# Mutational analysis of a minibinder against QacR

The target is the HTH-type transcriptional regulator QacR from Posidoniimonas.

Target sequence: MGIGTRDRIVAAGRELFAKHGFGQVGLDQIVQQARLTKTTFYNHFESKEQLIREVLDLQEHQMREAVSAAVEQQAAGDPRRKLVAMFRVLPEILDGGCFGCNLLISAAADYPNELDPIHQAVSRNKQAMSKLVQGWAEEAGAADAAALAGMLVQIYYGSVLDQMLSNDREQSFANAFRAAELCVGSAFA

Starting binder sequence: SERLYRFYAAQLYLYLLKNPPDAKKIKKIMFGRGYKVDEDKIQKAIEKYGDDDEKLAEELVKLMKQ

Modelled complex:
């Protein structure tokens, strides 16, 4: 059956939004990249905003799956080690070229109104990341798994923001890894 | 999930439309999605299906499912 037209629109939108930002990308560019027409776009989506929400959900789901898979490879099923390993795998995941690691943060900045469905997609995906990390903290036996996960997720998104501000990806992720080591070490001391 | 694999297939297809297939680069793309696939398997798929970007993308995703 081949690559579906809807899936091509989502992939094209994701690539263009990651490269140019949400406001700089029009429907003409999206359909041209997907080798489709505006008519075909509207058969699947009511608006660019609907596409943005689906792109965010798919990209963030993809990110959680990639982080989980890489953490499992490194940590050998040791939940305490998983909490630190998530910060070691980020540079390799980003080098894969498929993640606009700034899309969630960019969407939060571009759509700050809590009632905006795009902002709600940002919040939903941040919560999903928190739930993933909390699950590992619970498996590790943390006394306050929610608090530990909250701090680690702040370090995680902080590292993404820091590399955007500093233009020093290597140092930003090295600092995040060290902060996570201290945080996890203290929680289990 | 099957939704993520359809998305991966679309991403690979759009990549292949603009880039000649390269097993080392495709391996890196797969690793960034959480899939560690032998470069040799990717190279064999390129050799067999490389004339059809859509078919190659589908076959590459099958390697990710293994």
């Amino acid at each position: 059956m081949g690559i579906g037209t809807r899936d091509r629109i989502v992939a094209a939108g994701r690539e263009l939004f990651a490269k140019h930002g949400f406001g700089q990308v029009g429907l003409d560019q999206i359909v041209q990249q997907a080798r489709l027409t505006k008519t075909t776009f509207y058969n699947h989506f009511e608006s660019k905003e609907q596409l943005i929400r689906e792109v965010l959900d798919l990209q963030e789901h993809q990110m959680r799956e990639a982080v989980s898979a890489a953490v499992e490879q490194q940590a050998a099923g040791d939940p305490r080690r998983k909490l630190v390993a998530m910060f070691r795998v980020l540079p390799e995941i980003l080098d894969g070229g498929c993640f606009g690691c700034n899309l969630l943060i960019s969407a939060a900045a571009d759509y700050p109104n809590e009632l905006d469905p795009i902002h709600q997609a940002v919040s939903r995906n941040k919560q999903a990341m928190s739930k993933l990390v909390q699950g590992w903290a619970e498996e590790a036996g943390a006394a306050d798994a929610a608090a530990l996960a909250g701090m680690l997720v702040q370090i995680y998104y902080g590292s993404v923001l820091d590399q955007m501000l500093s233009n020093d990806r290597e140092q930003s992720f090295a600092n995040a890894f060290r902060a996570a080591e201290l945080c996890v070490g203290s929680a289990f001391a | 999930s099957e939704r993520l694999y359809r998305f991966y297939a679309a991403q690979l297809y759009l990549y292949l439309l603009k880039n000649p297939p390269d097993a080392k680069k495709i391996k890196k793309i797969m690793f960034g999605r959480g899939y560690k696939v032998d470069e040799d398997k990717i190279q064999k798929a390129i050799e067999k299906y490389g004339d059809d970007d859509e078919k190659l993308a589908e076959e590459l995703v099958k390697l990710m499912k293994q």

All structures and outcomes described here are computational predictions, and none has been measured.

## Trial 1: L4S+I29Y

L4S+I29Y ranks about level with the starting design, which remains the current lead. On binder helix 1, Leu4 lies against target Gln62 and Glu65, and serine trades that packing for a hydrogen bond to Glu65, perhaps an even exchange. On helix 2, residue 29 only grazes target Gly96, whether isoleucine or tyrosine.

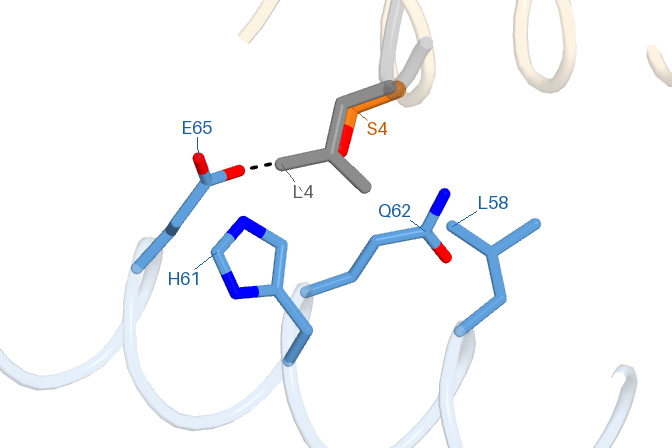
L4S, with the old side chain in gray, the new one in orange, and target Leu58, His61, Gln62 and Glu65 in blue. Here and below, any dashes link polar atoms that lie close in one sampled model; some don't hold up in repeat predictions, and the text doesn't count them.

## Trial 2: L4K+G34L

The calculation disfavors L4K+G34L. Binder Lys4 still reaches target Glu65 but loses Gln62, while Leu34, in a loop, meets target Ala70. Nearby, binder Phe31 shifts from target Glu92 to Gly96. Either reduced packing at position 4 or the loss of a flexible loop glycine could be responsible.

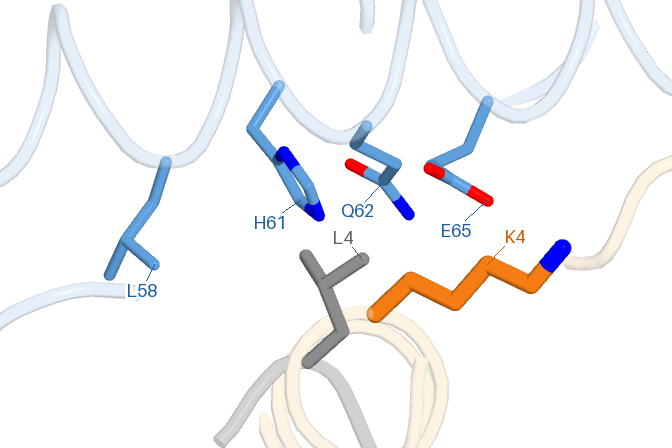
L4K beside target Leu58, His61, Gln62 and Glu65.

## Trial 3: L4I+E58K

L4I+E58K ranks lower than the current lead. Binder Ile4 contacts target His61 in place of Gln62 and Glu65. On helix 4, binder Glu58 hydrogen-bonds to the backbone of target Gly2, whereas lysine loses that bond and rests against Ile3. The cost cannot be assigned to one mutation.

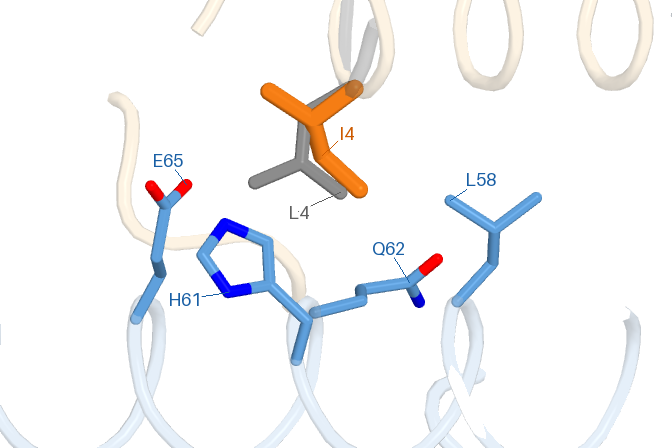
L4I with target Leu58, His61, Gln62 and Glu65.

## Trial 4: K18L

With K18L, the design is far less likely to bind, by the model. Lys18 on binder helix 1 forms a salt bridge with target Glu15, which an uncharged leucine cannot make. That loss is a plausible cause, although the mutant cannot be placed reliably on the target.

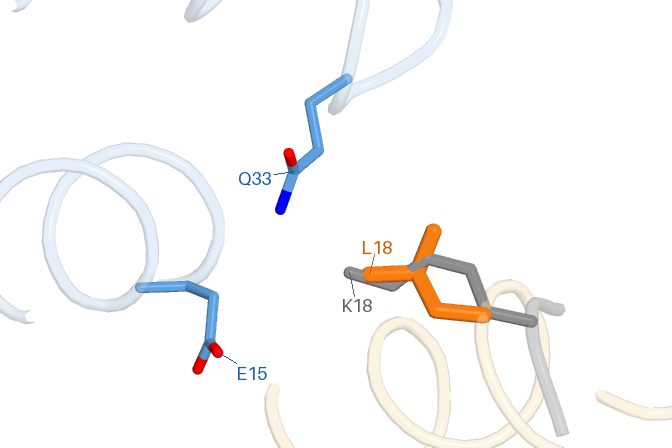
K18L near target Glu15 and Gln33.

## Trial 5: K18L+E58A

K18L+E58A is strongly disfavored. It removes both the lysine that pairs with target Glu15 and the carboxylate that bonds to the backbone of target Gly2, and the modelled complex is again uncertain. Because K18L alone is so costly, the trial says little about E58A.

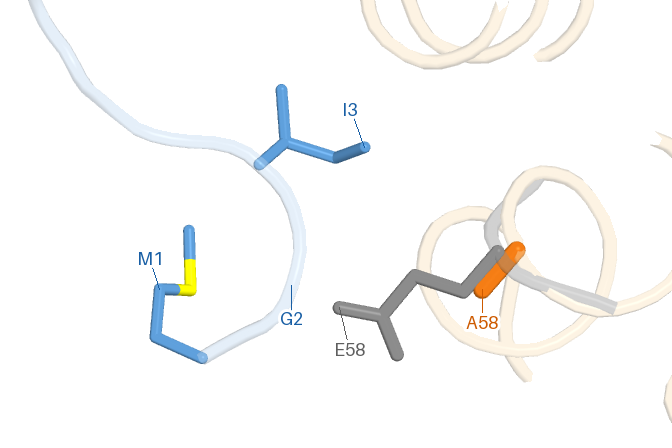
E58A beside target Met1, Gly2 and Ile3.

## Trial 6: G32S

G32S is expected neither to help nor to hurt, and is not kept. Gly32 on binder helix 2 sits loosely near target Ile93 and Gly96. Serine fits against both and hydrogen-bonds to the Gly96 backbone, so added contacts need not improve a design.

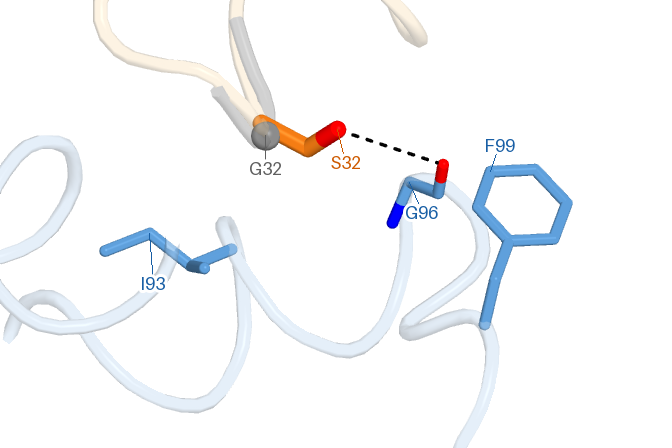
G32S with target Ile93, Gly96 and Phe99.

## Trial 7: F7L+K28N

F7L+K28N ranks far lower. The ring of Phe7, on binder helix 1, covers target Val10, Ala11, Arg14 and Leu58. The smaller leucine keeps Val10 and Leu58 and picks up Asp7, but loses Ala11 and Arg14. On helix 2, Asn28 gives up the contact that Lys28 makes with target Asp95. Poorer coverage of a largely nonpolar patch is a reasonable explanation, but losing a positive charge near Asp95 may also contribute.

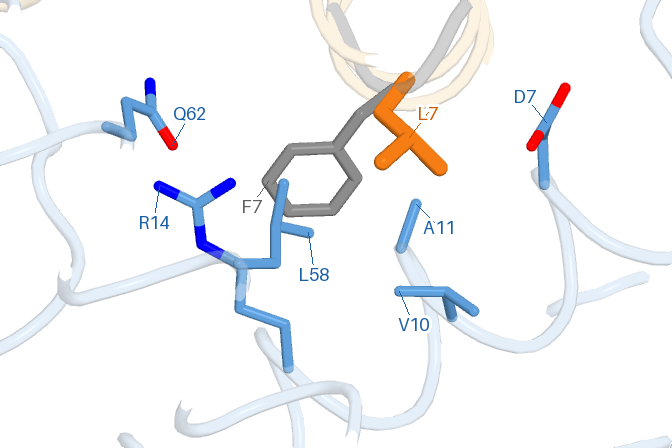
F7L among target Asp7, Val10, Ala11, Arg14, Leu58 and Gln62.

## Trial 8: A9G

The calculation favors A9G, and this design becomes the current lead. Position 9 on binder helix 1 only brushes target Ile3, both before and after the mutation. The contacts do not explain the gain, which comes despite glycine's usual tendency to destabilize helices.

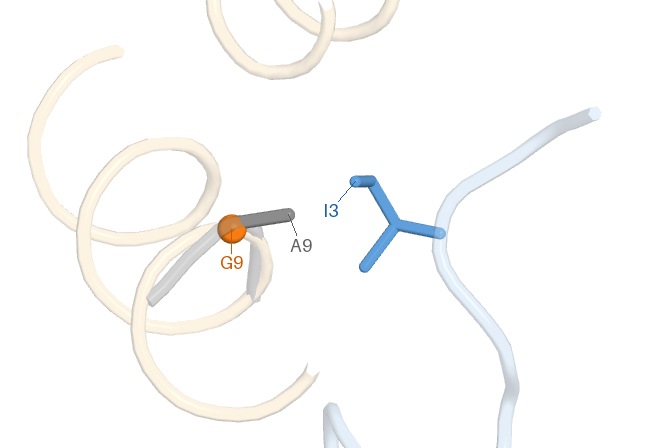
A9G next to target Ile3.

## Trial 9: Q11M

Added to the A9G lead, Q11M is expected to hurt greatly. Gln11 on binder helix 1 makes glancing contact with target Ala11, Arg14, Gln59 and Gln62, while methionine stays near only Ala11. A salt bridge between binder Lys28 and target Asp95 also disappears. These mostly polar surroundings may suit an amide better than a hydrophobic side chain.

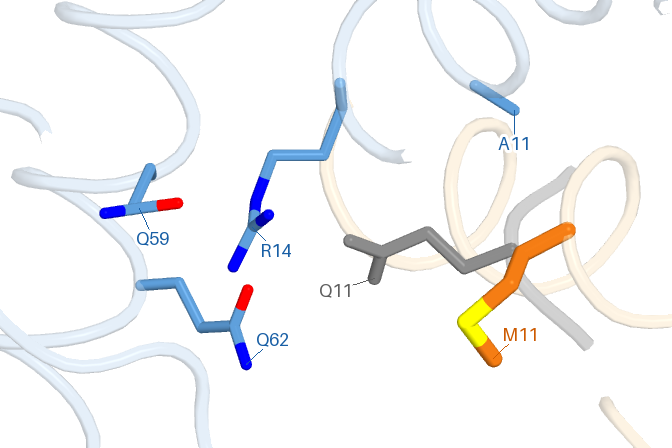
Q11M among target Ala11, Arg14, Gln59 and Gln62.

## Trial 10: Q11D+A57M

Q11D+A57M makes binding far less likely, by the model. Aspartate is shorter than binder Gln11 and carries a charge, while methionine adds bulk on helix 4, where Ala57 skims target Ile3. No dependable structure emerges to separate the two effects, though the result is consistent with a preference for glutamine at position 11.

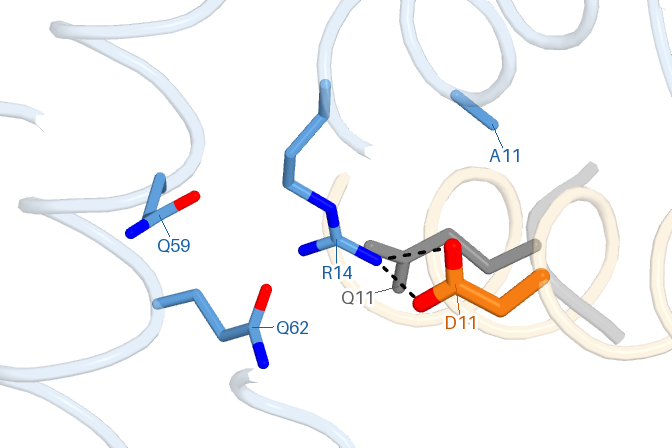
Q11D with target Ala11, Arg14, Gln59 and Gln62.

## Trial 11: Y8H

Y8H leaves the ranking essentially unchanged, and the current lead stands. On binder helix 1, histidine preserves the packing of Tyr8 against target Gln62 and adds a hydrogen bond to it. Binder Phe7 also gains contact with Gln62. Either ring appears adequate here.

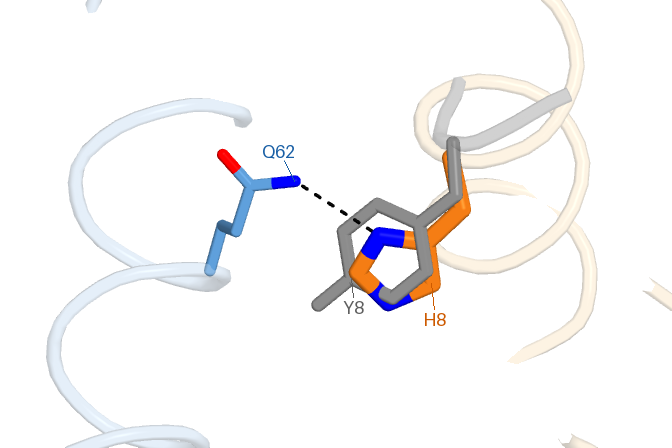
Y8H beside target Gln62.

## Trial 12: Y13E

Y13E ranks far below the current lead. Tyr13 on binder helix 1 lies across target Ile3 and Arg8. Glutamate forms a salt bridge with Arg8 but gives up Ile3, and binder Glu54 loses its hydrogen bond to the Ile3 backbone. Binder Leu4 and Phe7 also lose target His61 and Ala11, respectively. A charge pair apparently cannot replace the ring's broad packing surface.

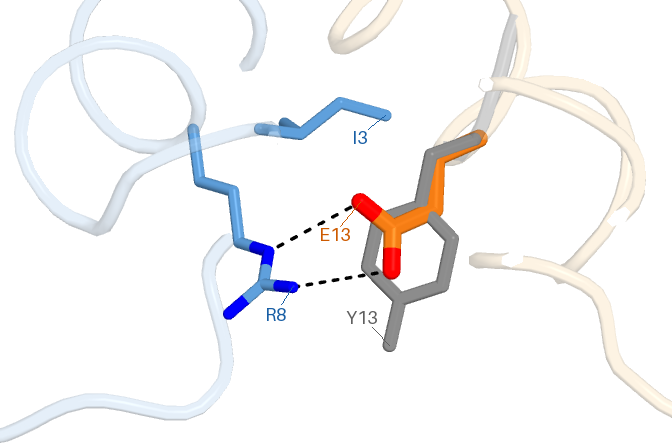
Y13E with target Ile3 and Arg8.

## Trial 13: L14R

The calculation strongly disfavors L14R. Leu14 on binder helix 1 rests on target Ala11 and Ala12. Arginine retains both, adding a salt bridge to target Glu15 and a hydrogen bond to the Gln33 backbone. However, binder Phe7, Leu17 and Lys28 lose target Ala11, Arg35 and Asp95, respectively. Fitting a long, charged side chain over the alanines may disturb how the rest of the binder sits.

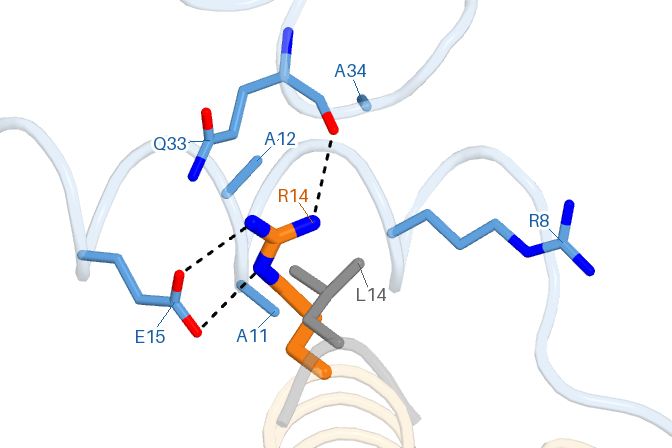
L14R among target Arg8, Ala11, Ala12, Glu15, Gln33 and Ala34.

## Trial 14: R3E+Y8H

R3E+Y8H ranks higher, and both mutations join A9G in the current lead. Binder His8 again hydrogen-bonds to target Gln62. Since Y8H alone is neutral, the gain seems to require R3E, by itself or in combination.

The local contacts do not account for this. On helix 1, binder Arg3 forms a salt bridge with target Glu54, whereas Glu3 puts a like charge beside it, and both touch target Leu58. Elsewhere, a close approach between binder Arg33 and target Arg14 disappears, and relief of that repulsion may contribute.

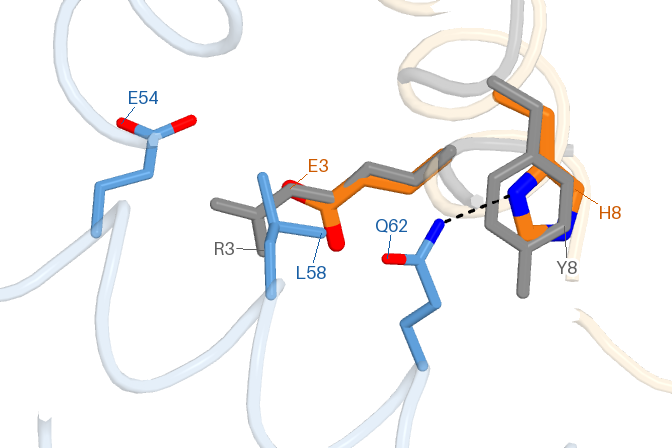
R3E+Y8H with target Glu54, Leu58 and Gln62.

## Trial 15: F7Y+G32A

With F7Y+G32A, the design is about as likely to bind as the current lead, by the model, and neither mutation is kept. Binder Tyr7 retains most of the Phe7 contacts, losing target Arg14 but hydrogen-bonding to Gln59. Binder Ala32 settles against target Ile93 and Gly96, as serine does, again without evident benefit.

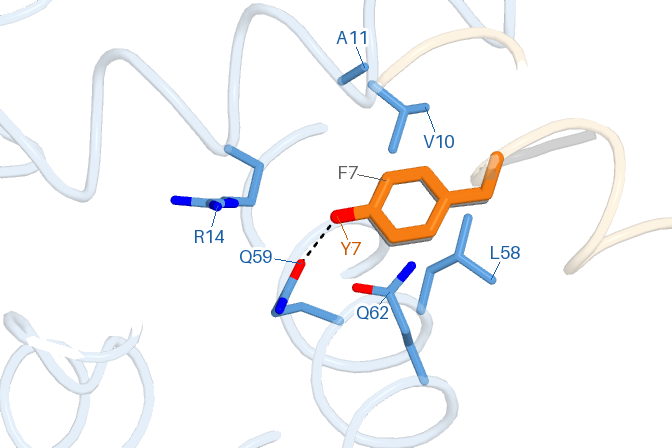
F7Y among target Val10, Ala11, Arg14, Leu58, Gln59 and Gln62.

## Trial 16: E47D

The calculation is indifferent to E47D, so the current lead stays. Position 47 on binder helix 3 has no persistent contact with the target in either form, and the mutation preserves its charge, which probably explains the lack of effect.

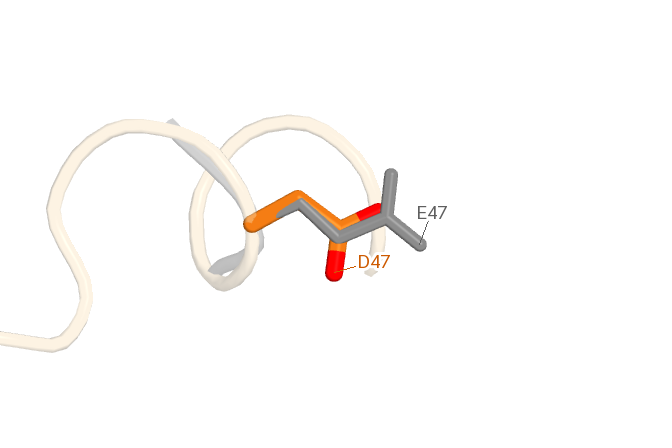
E47D, with no target residue close enough to be drawn.

## Trial 17: F7Y

F7Y alone ranks about the same as the current lead and is not adopted. Tyrosine again exchanges target Arg14 for packing and a hydrogen bond with Gln59, to which binder Gln11 now also bonds. The aromatic ring common to both residues seems to matter more than the hydroxyl.

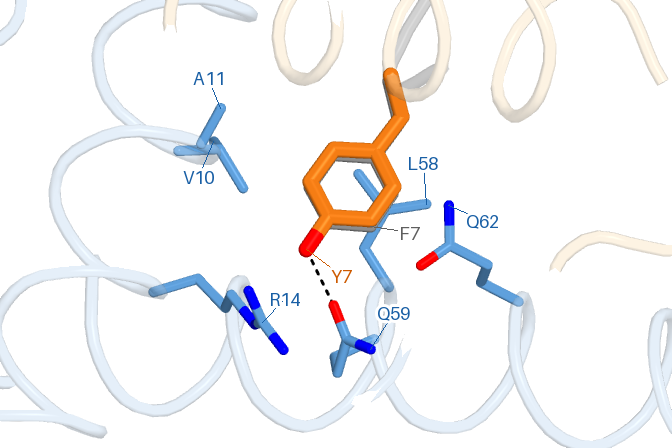
F7Y with target Val10, Ala11, Arg14, Leu58, Gln59 and Gln62.

## The final design and the target's preferences

The best design overall carries R3E+Y8H+A9G and is far more likely to bind than the starting design, by the model.

Final binder sequence: SEELYRFHGAQLYLYLLKNPPDAKKIKKIMFGRGYKVDEDKIQKAIEKYGDDDEKLAEELVKLMKQ

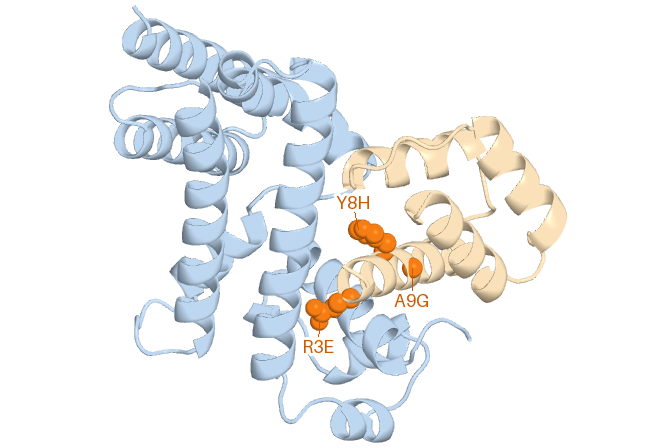
The final complex, with the target in pale blue, the binder in pale orange, and side chains that differ from the start as orange spheres.

The predictions favor an interface carried by binder helix 1. They support an aromatic ring at position 7 over target Val10, Ala11 and Leu58, and glutamine at position 11 near target Gln59 and Gln62. Further along, they prefer Tyr13 against target Ile3 and Arg8, Leu14 on target Ala11 and Ala12, and Lys18 paired with target Glu15. Glycine at position 9 is favored, as is Glu3 together with His8, for reasons the contacts leave unclear. On helix 4, binder Glu54 and Glu58 hold the backbone of target Ile3 and Gly2, although neither is tested alone. Binder position 32 tolerates small residues, and position 47 accepts either acid.

The calculations argue against hydrophobic replacements for binder Gln11 or Lys18, and against charged replacements for Tyr13 or Leu14. On this target, a new salt bridge or hydrogen bond is not in itself expected to help, especially when it comes at the cost of packing along helix 1.